Scientist: The target is a MerR family transcriptional regulator from Actinomycetota: MRIGELAELTGTTPRTLRYYEEVGLLGSAERRAQGTHRTYTQADVDRVREVIRLRDLLGLSLDQLSQLLEAESARAELRREYRASDDPHRRRQILERGLEHLETQLELVRSRREEIEQLEGELVARRHAVLHELAELGR

The starting binder is a nanobody: QVQLAESGGGLVQPGGSLRLSCSASGGDGIIDSMGWYRQAPGKQRELVASIELFLDSDTNYADSVKGRFTISRDNVEKRVYLEMNNLKPEDTAVYYCNAEENNEDYWGQGTQVTVSS

The two are predicted to dock like this:
């Protein structure tokens, strides 16, 4: 399918999809020969839907989301290598590298959580101020 | 332990189509991927297709099935499907559902797919 159909199926625009490609969010999509139309598959539809879902859920920047998903691709490769090996020393190295990627992902998600928690605290403080004012007026 | 239940196998003529289904239940960890392997008589078990279940839905296919087979996942449940089109006699095998939990592979009991004229 072409980019117009991909955009329609995923509820977005060709401009947004080109931007996702530019920042690496469409991941392992195969490159096409120079000077030909980019063609897309059902796998690209599923990928775009997942990117949109994660963007909306996490509120991360597109760069942060790209880092999150690059780490996930690296973890998937490491998990595959782990299951293909029975060498305990290699398995240990794979787990240690996988842990580094998980820590990167946790930092991205944890940072967003902390921002939300700070906003909640500010709203709670404002609510307390309004409730106090209301109590004063009802005296 | 993860328990895997396959369905959808059977006998089909060359050029025909089948749809396999597999669901995962039980277990005490996170399932990172699911997929299908197959084993023909006298041959080793080989990957057919796999799909990631966490964060994204990246897929992987054996070269022999690319363009003919499609793996997909249920968006809500630990369930995967394998659409098999343009089936050939060499696709005849026992097809095993696979799930990866805690860096280990778990296997279903297998379902027979027979492609014969």
């Amino acid at each position: 399918m072409r980019i117009g159909e991909l955009a329609e199926l995923t509820g977005t625009t060709p401009r947004t999809l080109r931007y996702y490609e530019e920042v690496g969010l469409l991941g392992s999509a195969e490159r096409r020969a120079q000077g030909t139309h980019r063609t897309y598959t059902q796998a690209d539809v599923d990928r775009v839907r997942e990117v949109i879902r994660l963007r909306d859920l996490l509120g991360l920047s597109l760069d942060q989301l790209s880092q999150l998903l690059e780490a996930e691709s690296a973890r998937a490769e490491l998990r595959r290598e782990y299951r293909a090996s029975d060498d305990p020393h290699r398995r240990r190295q794979i787990l240690e590298r996988g842990l580094e990627h998980l820590e990167t992902q946790l930092e991205l998600v944890r940072s967003r959580r902390e921002e939300i928690e700070q906003l909640e605290g500010e709203l709670v403080a404002r609510r307390h101020a309004v409730l106090h004012e209301l109590a004063e007026l009802g005296r | 332990q993860v328990q895997l239940a396959e369905s959808g196998g059977g006998l089909v003529q060359p050029g025909g189509s089948l749809r396999l289904s597999c669901s995962a239940s039980g277990g005490d960890g996170i399932i990172d991927s699911m997929g299908w392997y197959r084993q023909a008589p006298g041959k080793q078990r080989e990957l057919v297709a796999s799909i990631e279940l966490f964060l994204d839905s990246d897929t992987n296919y054996a070269d022999s099935v690319k363009g003919r087979f499609t793996i997909s996942r249920d968006n809500v449940e630990k369930r995967v499907y394998l659409e098999m089109n343009n089936l050939k006699p060499e696709d005849t095998a026992v097809y095993y559902c696979n799930a990866e939990e805690n860096n280990e592979d778990y296997w279903g009991q297998g379902t027979q797919v027979t492609v014969s004229s």

How does it sit?

Colleague: The structures and binding outcomes here are all computer predictions, with nothing measured. Numbering runs sequentially along each chain, without an antibody scheme. In the binder's CDR2, F54 and L55 rest against target E72, while D56 and D58 form salt bridges with target R47. Binder E52 pairs with target R79 but lies near the similarly charged E72. In CDR1, D32 touches target R79. In CDR3, E100 pairs with target R79 and R83, D105 pairs with R83, and N103 meets target Y82.

Scientist: What does N103Y do in the first trial?

Colleague: Predicted binding is improved, and this becomes the baseline. The asparagine touches only target Y82, whereas the tyrosine also reaches R79 and L95, probably burying more surface with its ring. Binder E104 also gains a salt bridge to target R91.

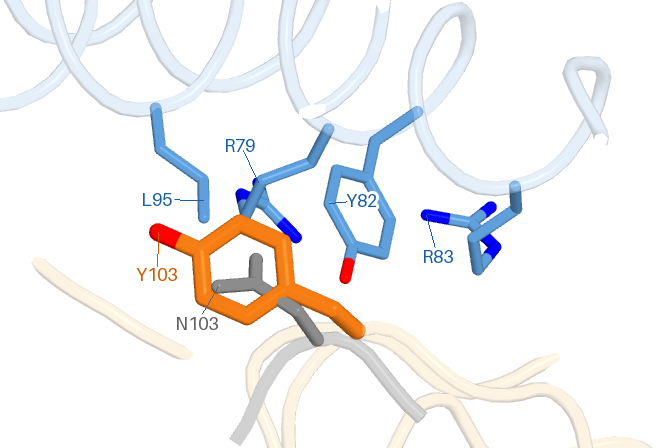
N103Y beside target R79, Y82, R83 and L95, with the old side chain gray, the new one orange and target residues blue. Each close-up shows one of several predicted models, with close polar atoms joined by dashes; some don't hold up in repeat predictions, and the text doesn't count them.

Scientist: And D32N+E100F?

Colleague: That is expected to be a weaker binder. Both positions keep their neighbors, but the phenylalanine cannot retain E100's salt bridges to target R79 and R83, and binder Y103 loses R79. Lost charge pairing is a plausible cause, though the two replacements aren't separated.

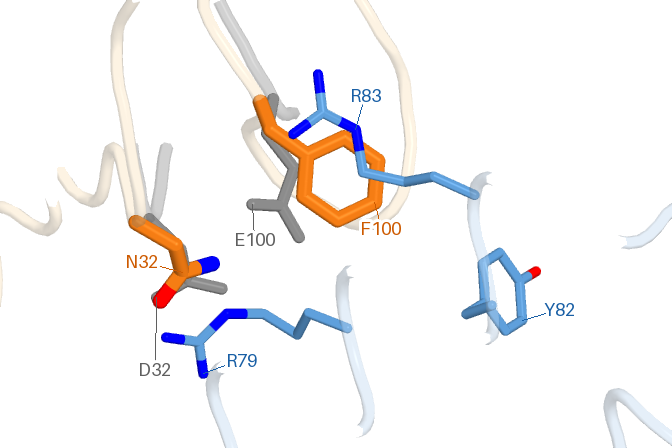
D32N+E100F with target R79, Y82 and R83.

Scientist: What about reversing a charge with E52R?

Colleague: Predicted binding is reduced. The arginine hydrogen-bonds to the backbone of target E72, but gives up the R79 salt bridge and approaches the positive R47. An acid seems better suited among these target arginines.

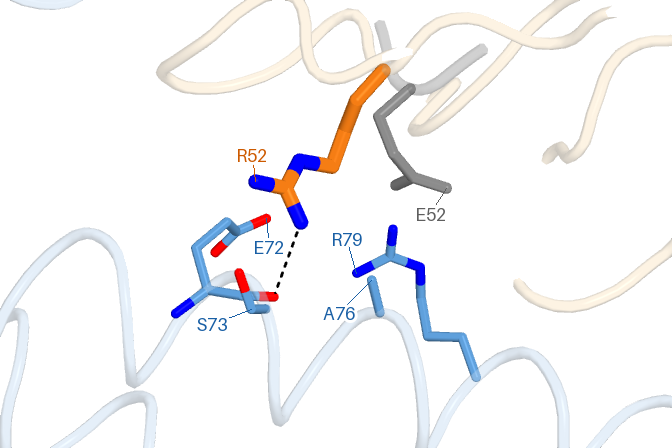
E52R with target E72, S73, A76 and R79.

Scientist: How does N102D fare?

Colleague: Predicted binding is essentially unchanged, so the baseline stays. Neither side chain has a lasting contact with the target. Binder E104 loses its bridge to target R91, at no apparent cost.

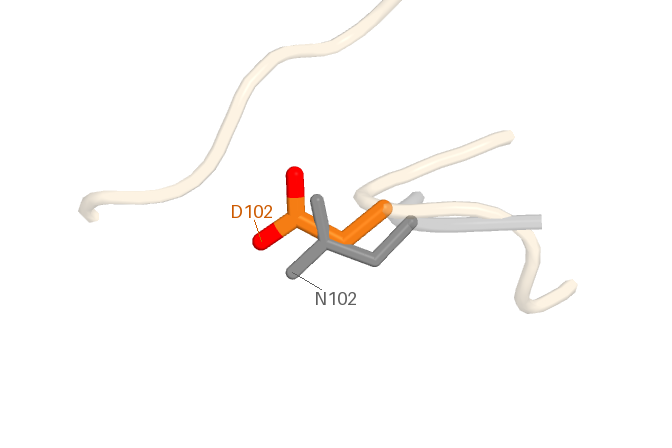
N102D, with no target residue near enough to draw.

Scientist: What happens with D56V?

Colleague: It improves predicted binding and joins the baseline. A salt bridge to target R47 gives way to packing against L69 and E72. Binder E52 also gains a bridge to target R80 and is no longer close to E72. The aspartate may have been poorly placed so near the target's acids.

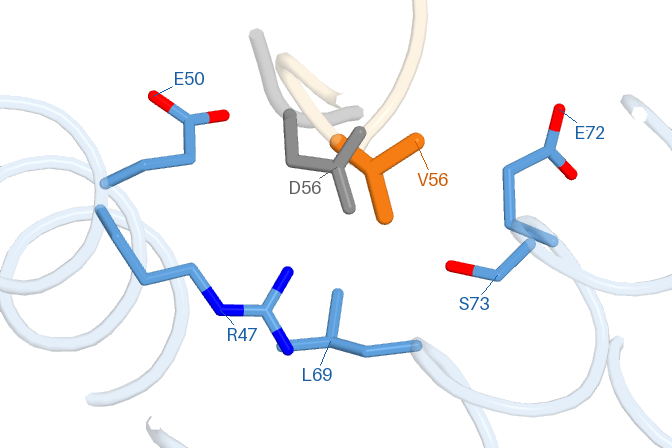
D56V with target R47, E50, L69 and E72.

Scientist: And next door, L55Y?

Colleague: A weaker binder is expected. The leucine contacts target L54, L68 and E72, while the tyrosine contacts L54 and L57. Binder V56 changes partners and E52 loses target R80, suggesting that the bulky ring unsettles the loop.

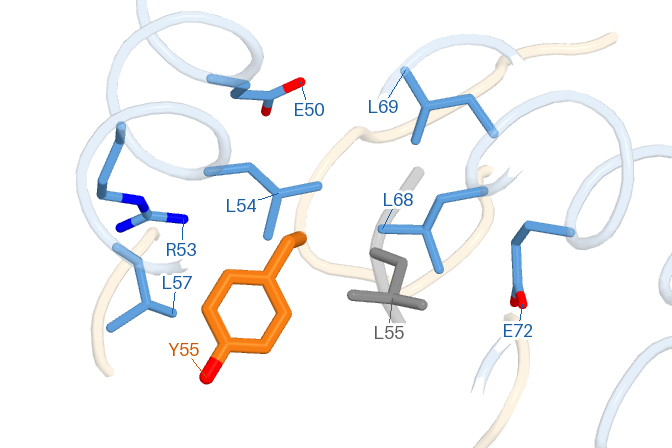
L55Y with target L54, L57, L68 and E72.

Scientist: What does N102D do on this baseline?

Colleague: It leaves predicted binding about the same and isn't kept. The position still has no steady partner on the target.

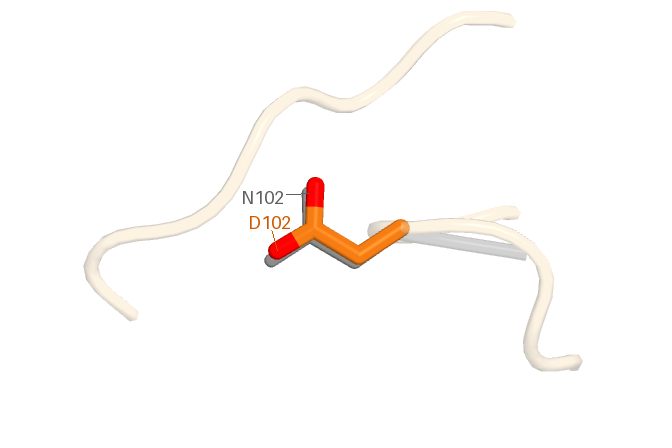
N102D, with no target residue within drawing range.

Scientist: How about V56S?

Colleague: Predicted binding holds level, and valine stays. The serine gives up target L69 and E72 and only grazes E50, while the backbone of binder S57 gains a hydrogen bond to that same E50. Either this compensates, or the earlier gain owes more to removing aspartate than to adding valine.

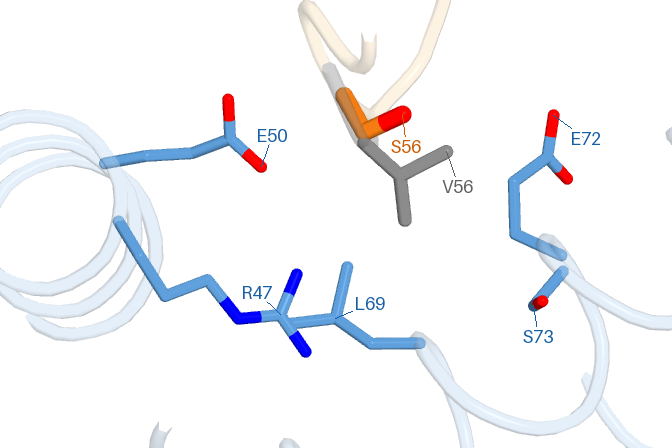
V56S with target E50, L69 and E72.

Scientist: And D32E+L55M together?

Colleague: There is little change in predicted binding, so neither is adopted. Binder E32 trades a salt bridge with target R79 for one with R75, and comes near the negative E72. The methionine keeps target L68 and E72 and swaps L54 for L69. A flexible nonpolar chain seems tolerable there, at least in this pairing.

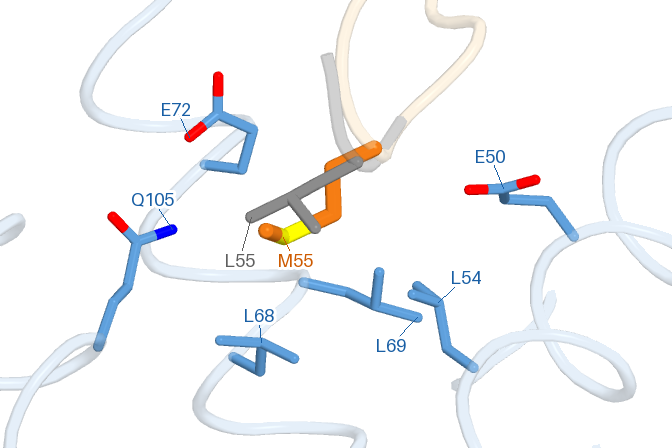
L55M with target L54, L68, L69 and E72.

Scientist: What comes of Y103G?

Colleague: Predicted binding is greatly reduced. The binder can no longer be placed reliably, so there are no new contacts to interpret. Glycine removes the ring that lies against target R79, Y82 and L95, and may also loosen CDR3.

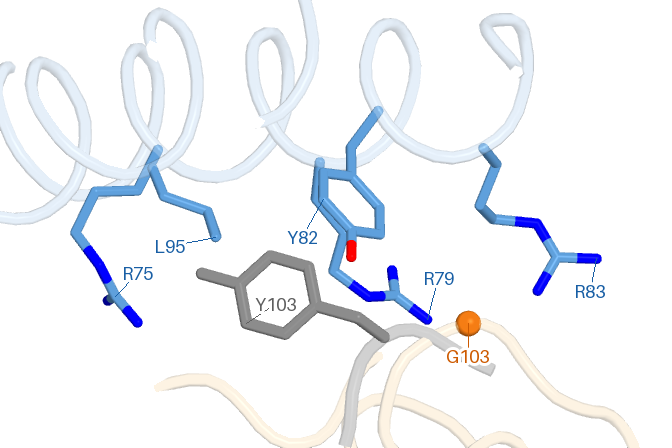
Y103G with target R79, Y82 and L95.

Scientist: And F54S?

Colleague: This is expected to bind more weakly. The serine still touches target E72 and even adds a hydrogen bond to it, but binder V56 loses its contact with that residue. The bond probably fails to repay the loss of the ring's broad surface.

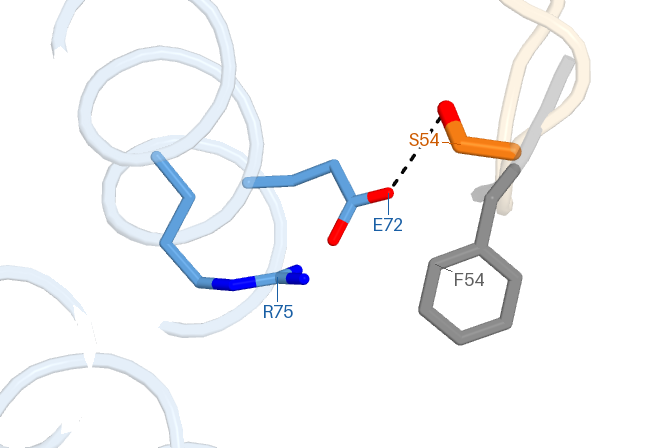
F54S with target E72 and R75.

Scientist: What does Y103E give?

Colleague: A large drop in predicted binding. The glutamate keeps target Y82 but loses R79 and L95, and forms no salt bridge despite the nearby arginines. This spot appears to reward aromatic packing over negative charge.

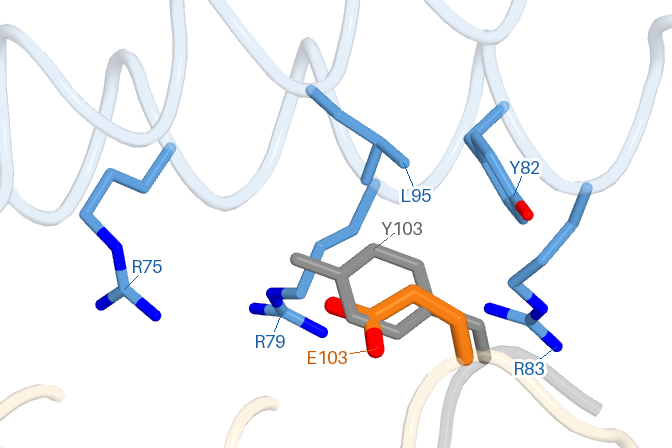
Y103E with target R79, Y82, R83 and L95.

Scientist: How does V56L compare?

Colleague: Predicted binding is about unchanged, and the baseline stands. The leucine keeps target L69 and exchanges E72 for R47 and E50. Binder S57 gains hydrogen bonds to target E50, while binder E52 loses target A76 and R80. With serine, valine and leucine all comparable, size seems secondary here.

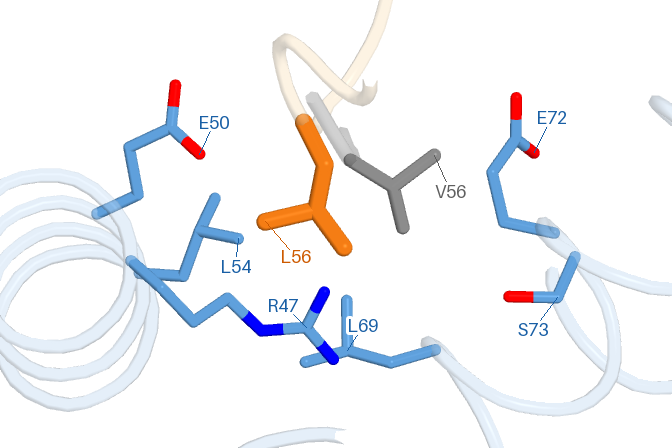
V56L with target R47, E50, L69 and E72.

Scientist: What about L55R?

Colleague: Predicted binding falls sharply. The arginine forms a salt bridge with target E50, but abandons L54 and L68 and sits near the positive R53. Binder F54 also loses target E72. A charge probably fits badly in this partly nonpolar patch.

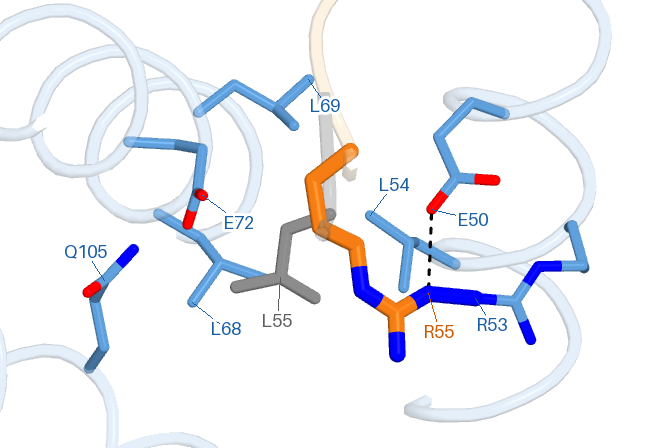
L55R with target E50, R53, L54 and L68.

Scientist: And S57Y+N102D?

Colleague: The pair is expected to make a stronger binder, and both enter the baseline. Where the serine has no steady partner, the tyrosine lies against target D46 and E50. Binder V56 gains packing and a backbone hydrogen bond with target R47, and binder L55 trades target L68 for E50. D102 still makes no lasting contact and is neutral alone on earlier baselines, so the tyrosine is the likely contributor.

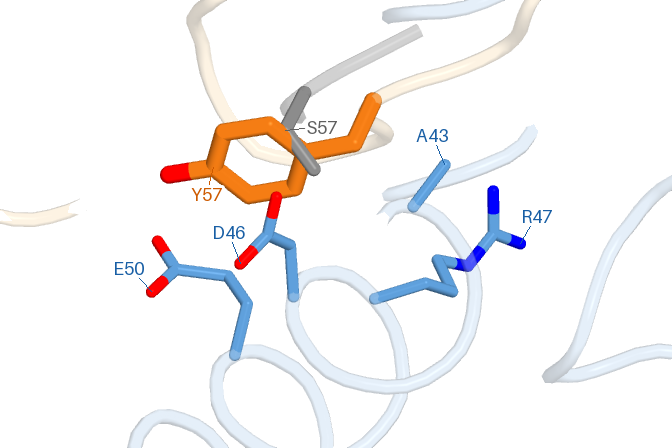
S57Y with target A43, D46, R47 and E50.

Scientist: With binder L55 now touching target E50, what does L55R do?

Colleague: Again, predicted binding is greatly reduced. This time the arginine keeps target L54 while bridging to E50, yet it remains close to R53. Binder F54 loses target E72, Y57 loses target E50, and V56 loses its hydrogen bond to target R47. Repulsion and disturbed neighbors could explain both arginine trials.

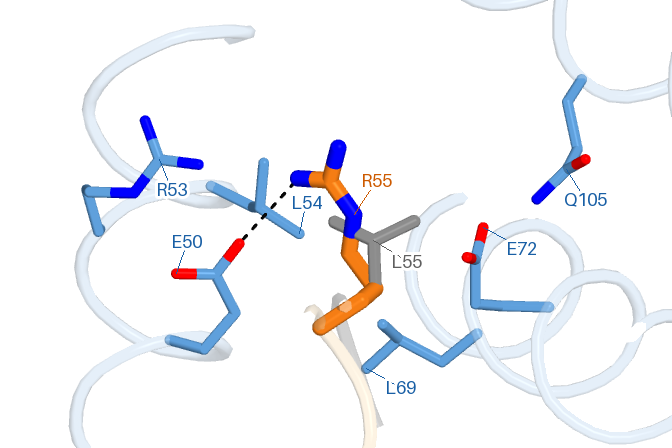
L55R with target E50, R53, L54, L69 and E72.

Scientist: How does E52Y+L55I turn out?

Colleague: A much weaker binder is predicted, and the pose shifts. The tyrosine hydrogen-bonds to target E72 but forfeits the salt bridges to R79 and R80. The isoleucine keeps target L54 and E72 and loses E50. The missing bridges may matter, but neither replacement can be blamed alone.

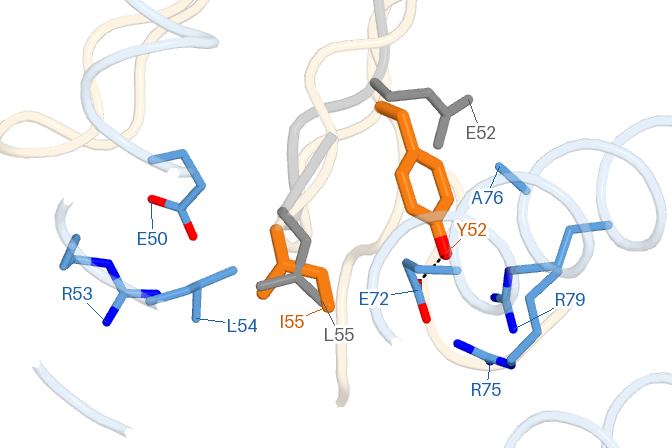
E52Y+L55I with target E50, L54, E72, A76 and R79.

Scientist: And E52N by itself?

Colleague: It reduces predicted binding. The glutamate packs against target A76 and bridges to R79 and R80, whereas the neutral asparagine merely brushes A76 and R79. Together with the other replacements here, that suggests the negative charge matters.

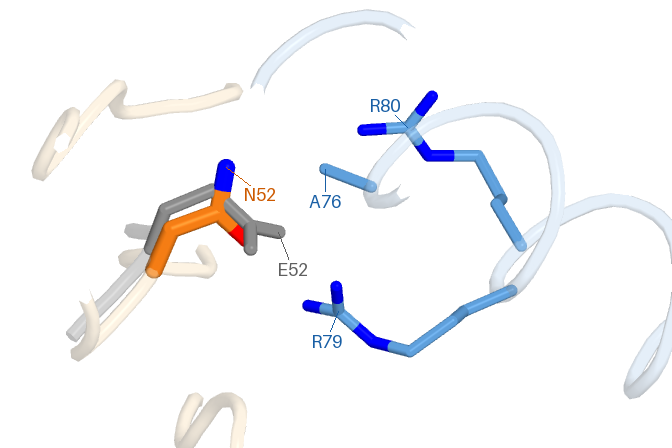
E52N with target A76, R79 and R80.

Scientist: Which design comes out best?

Colleague: The one carrying D56V+S57Y+N102D+Y at position 103, that is, D56V+S57Y+N102D+N103Y: QVQLAESGGGLVQPGGSLRLSCSASGGDGIIDSMGWYRQAPGKQRELVASIELFLVYDTNYADSVKGRFTISRDNVEKRVYLEMNNLKPEDTAVYYCNAEEDYEDYWGQGTQVTVSS

It is expected to be a far stronger binder than the start, and its interface is modelled with confidence. Beyond the loops, framework T70 and S72 touch target T41 and Q42 respectively, and framework R73 forms a salt bridge with target D46.

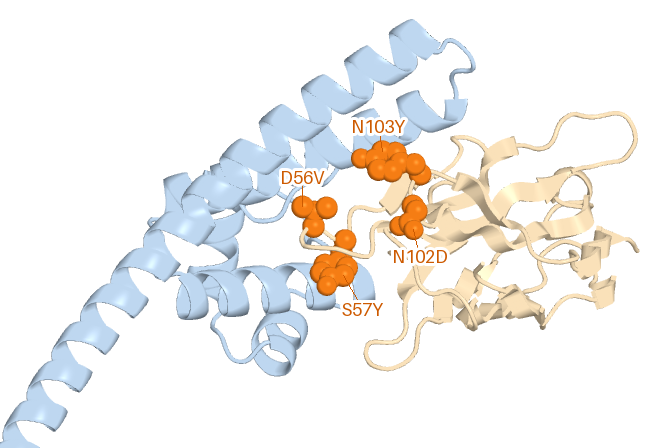
The whole final complex, with the target pale blue, the binder pale orange and side chains that differ from the start as orange spheres.

Scientist: So what does this target want from a binder?

Colleague: The predictions favor rings laid against its helices and acids facing its arginines. Binder Y103 covers target R79, Y82 and L95, F54 rests on target E72, and Y57 probably helps at target D46 and E50. Glutamate is preferred at binder 52, facing target R79 and R80, and probably at 100, facing target R79 and R83. Binder 55 suits leucine, or perhaps methionine. Position 56 does well with uncharged residues of several sizes, and 102 accepts asparagine or aspartate.

They disfavor arginine or tyrosine at binder 55, aspartate at 56, losing the acid at 52, and losing the ring at 54 or 103. An added salt bridge or hydrogen bond is no assurance of better predicted binding when it costs packing or brings like charges together.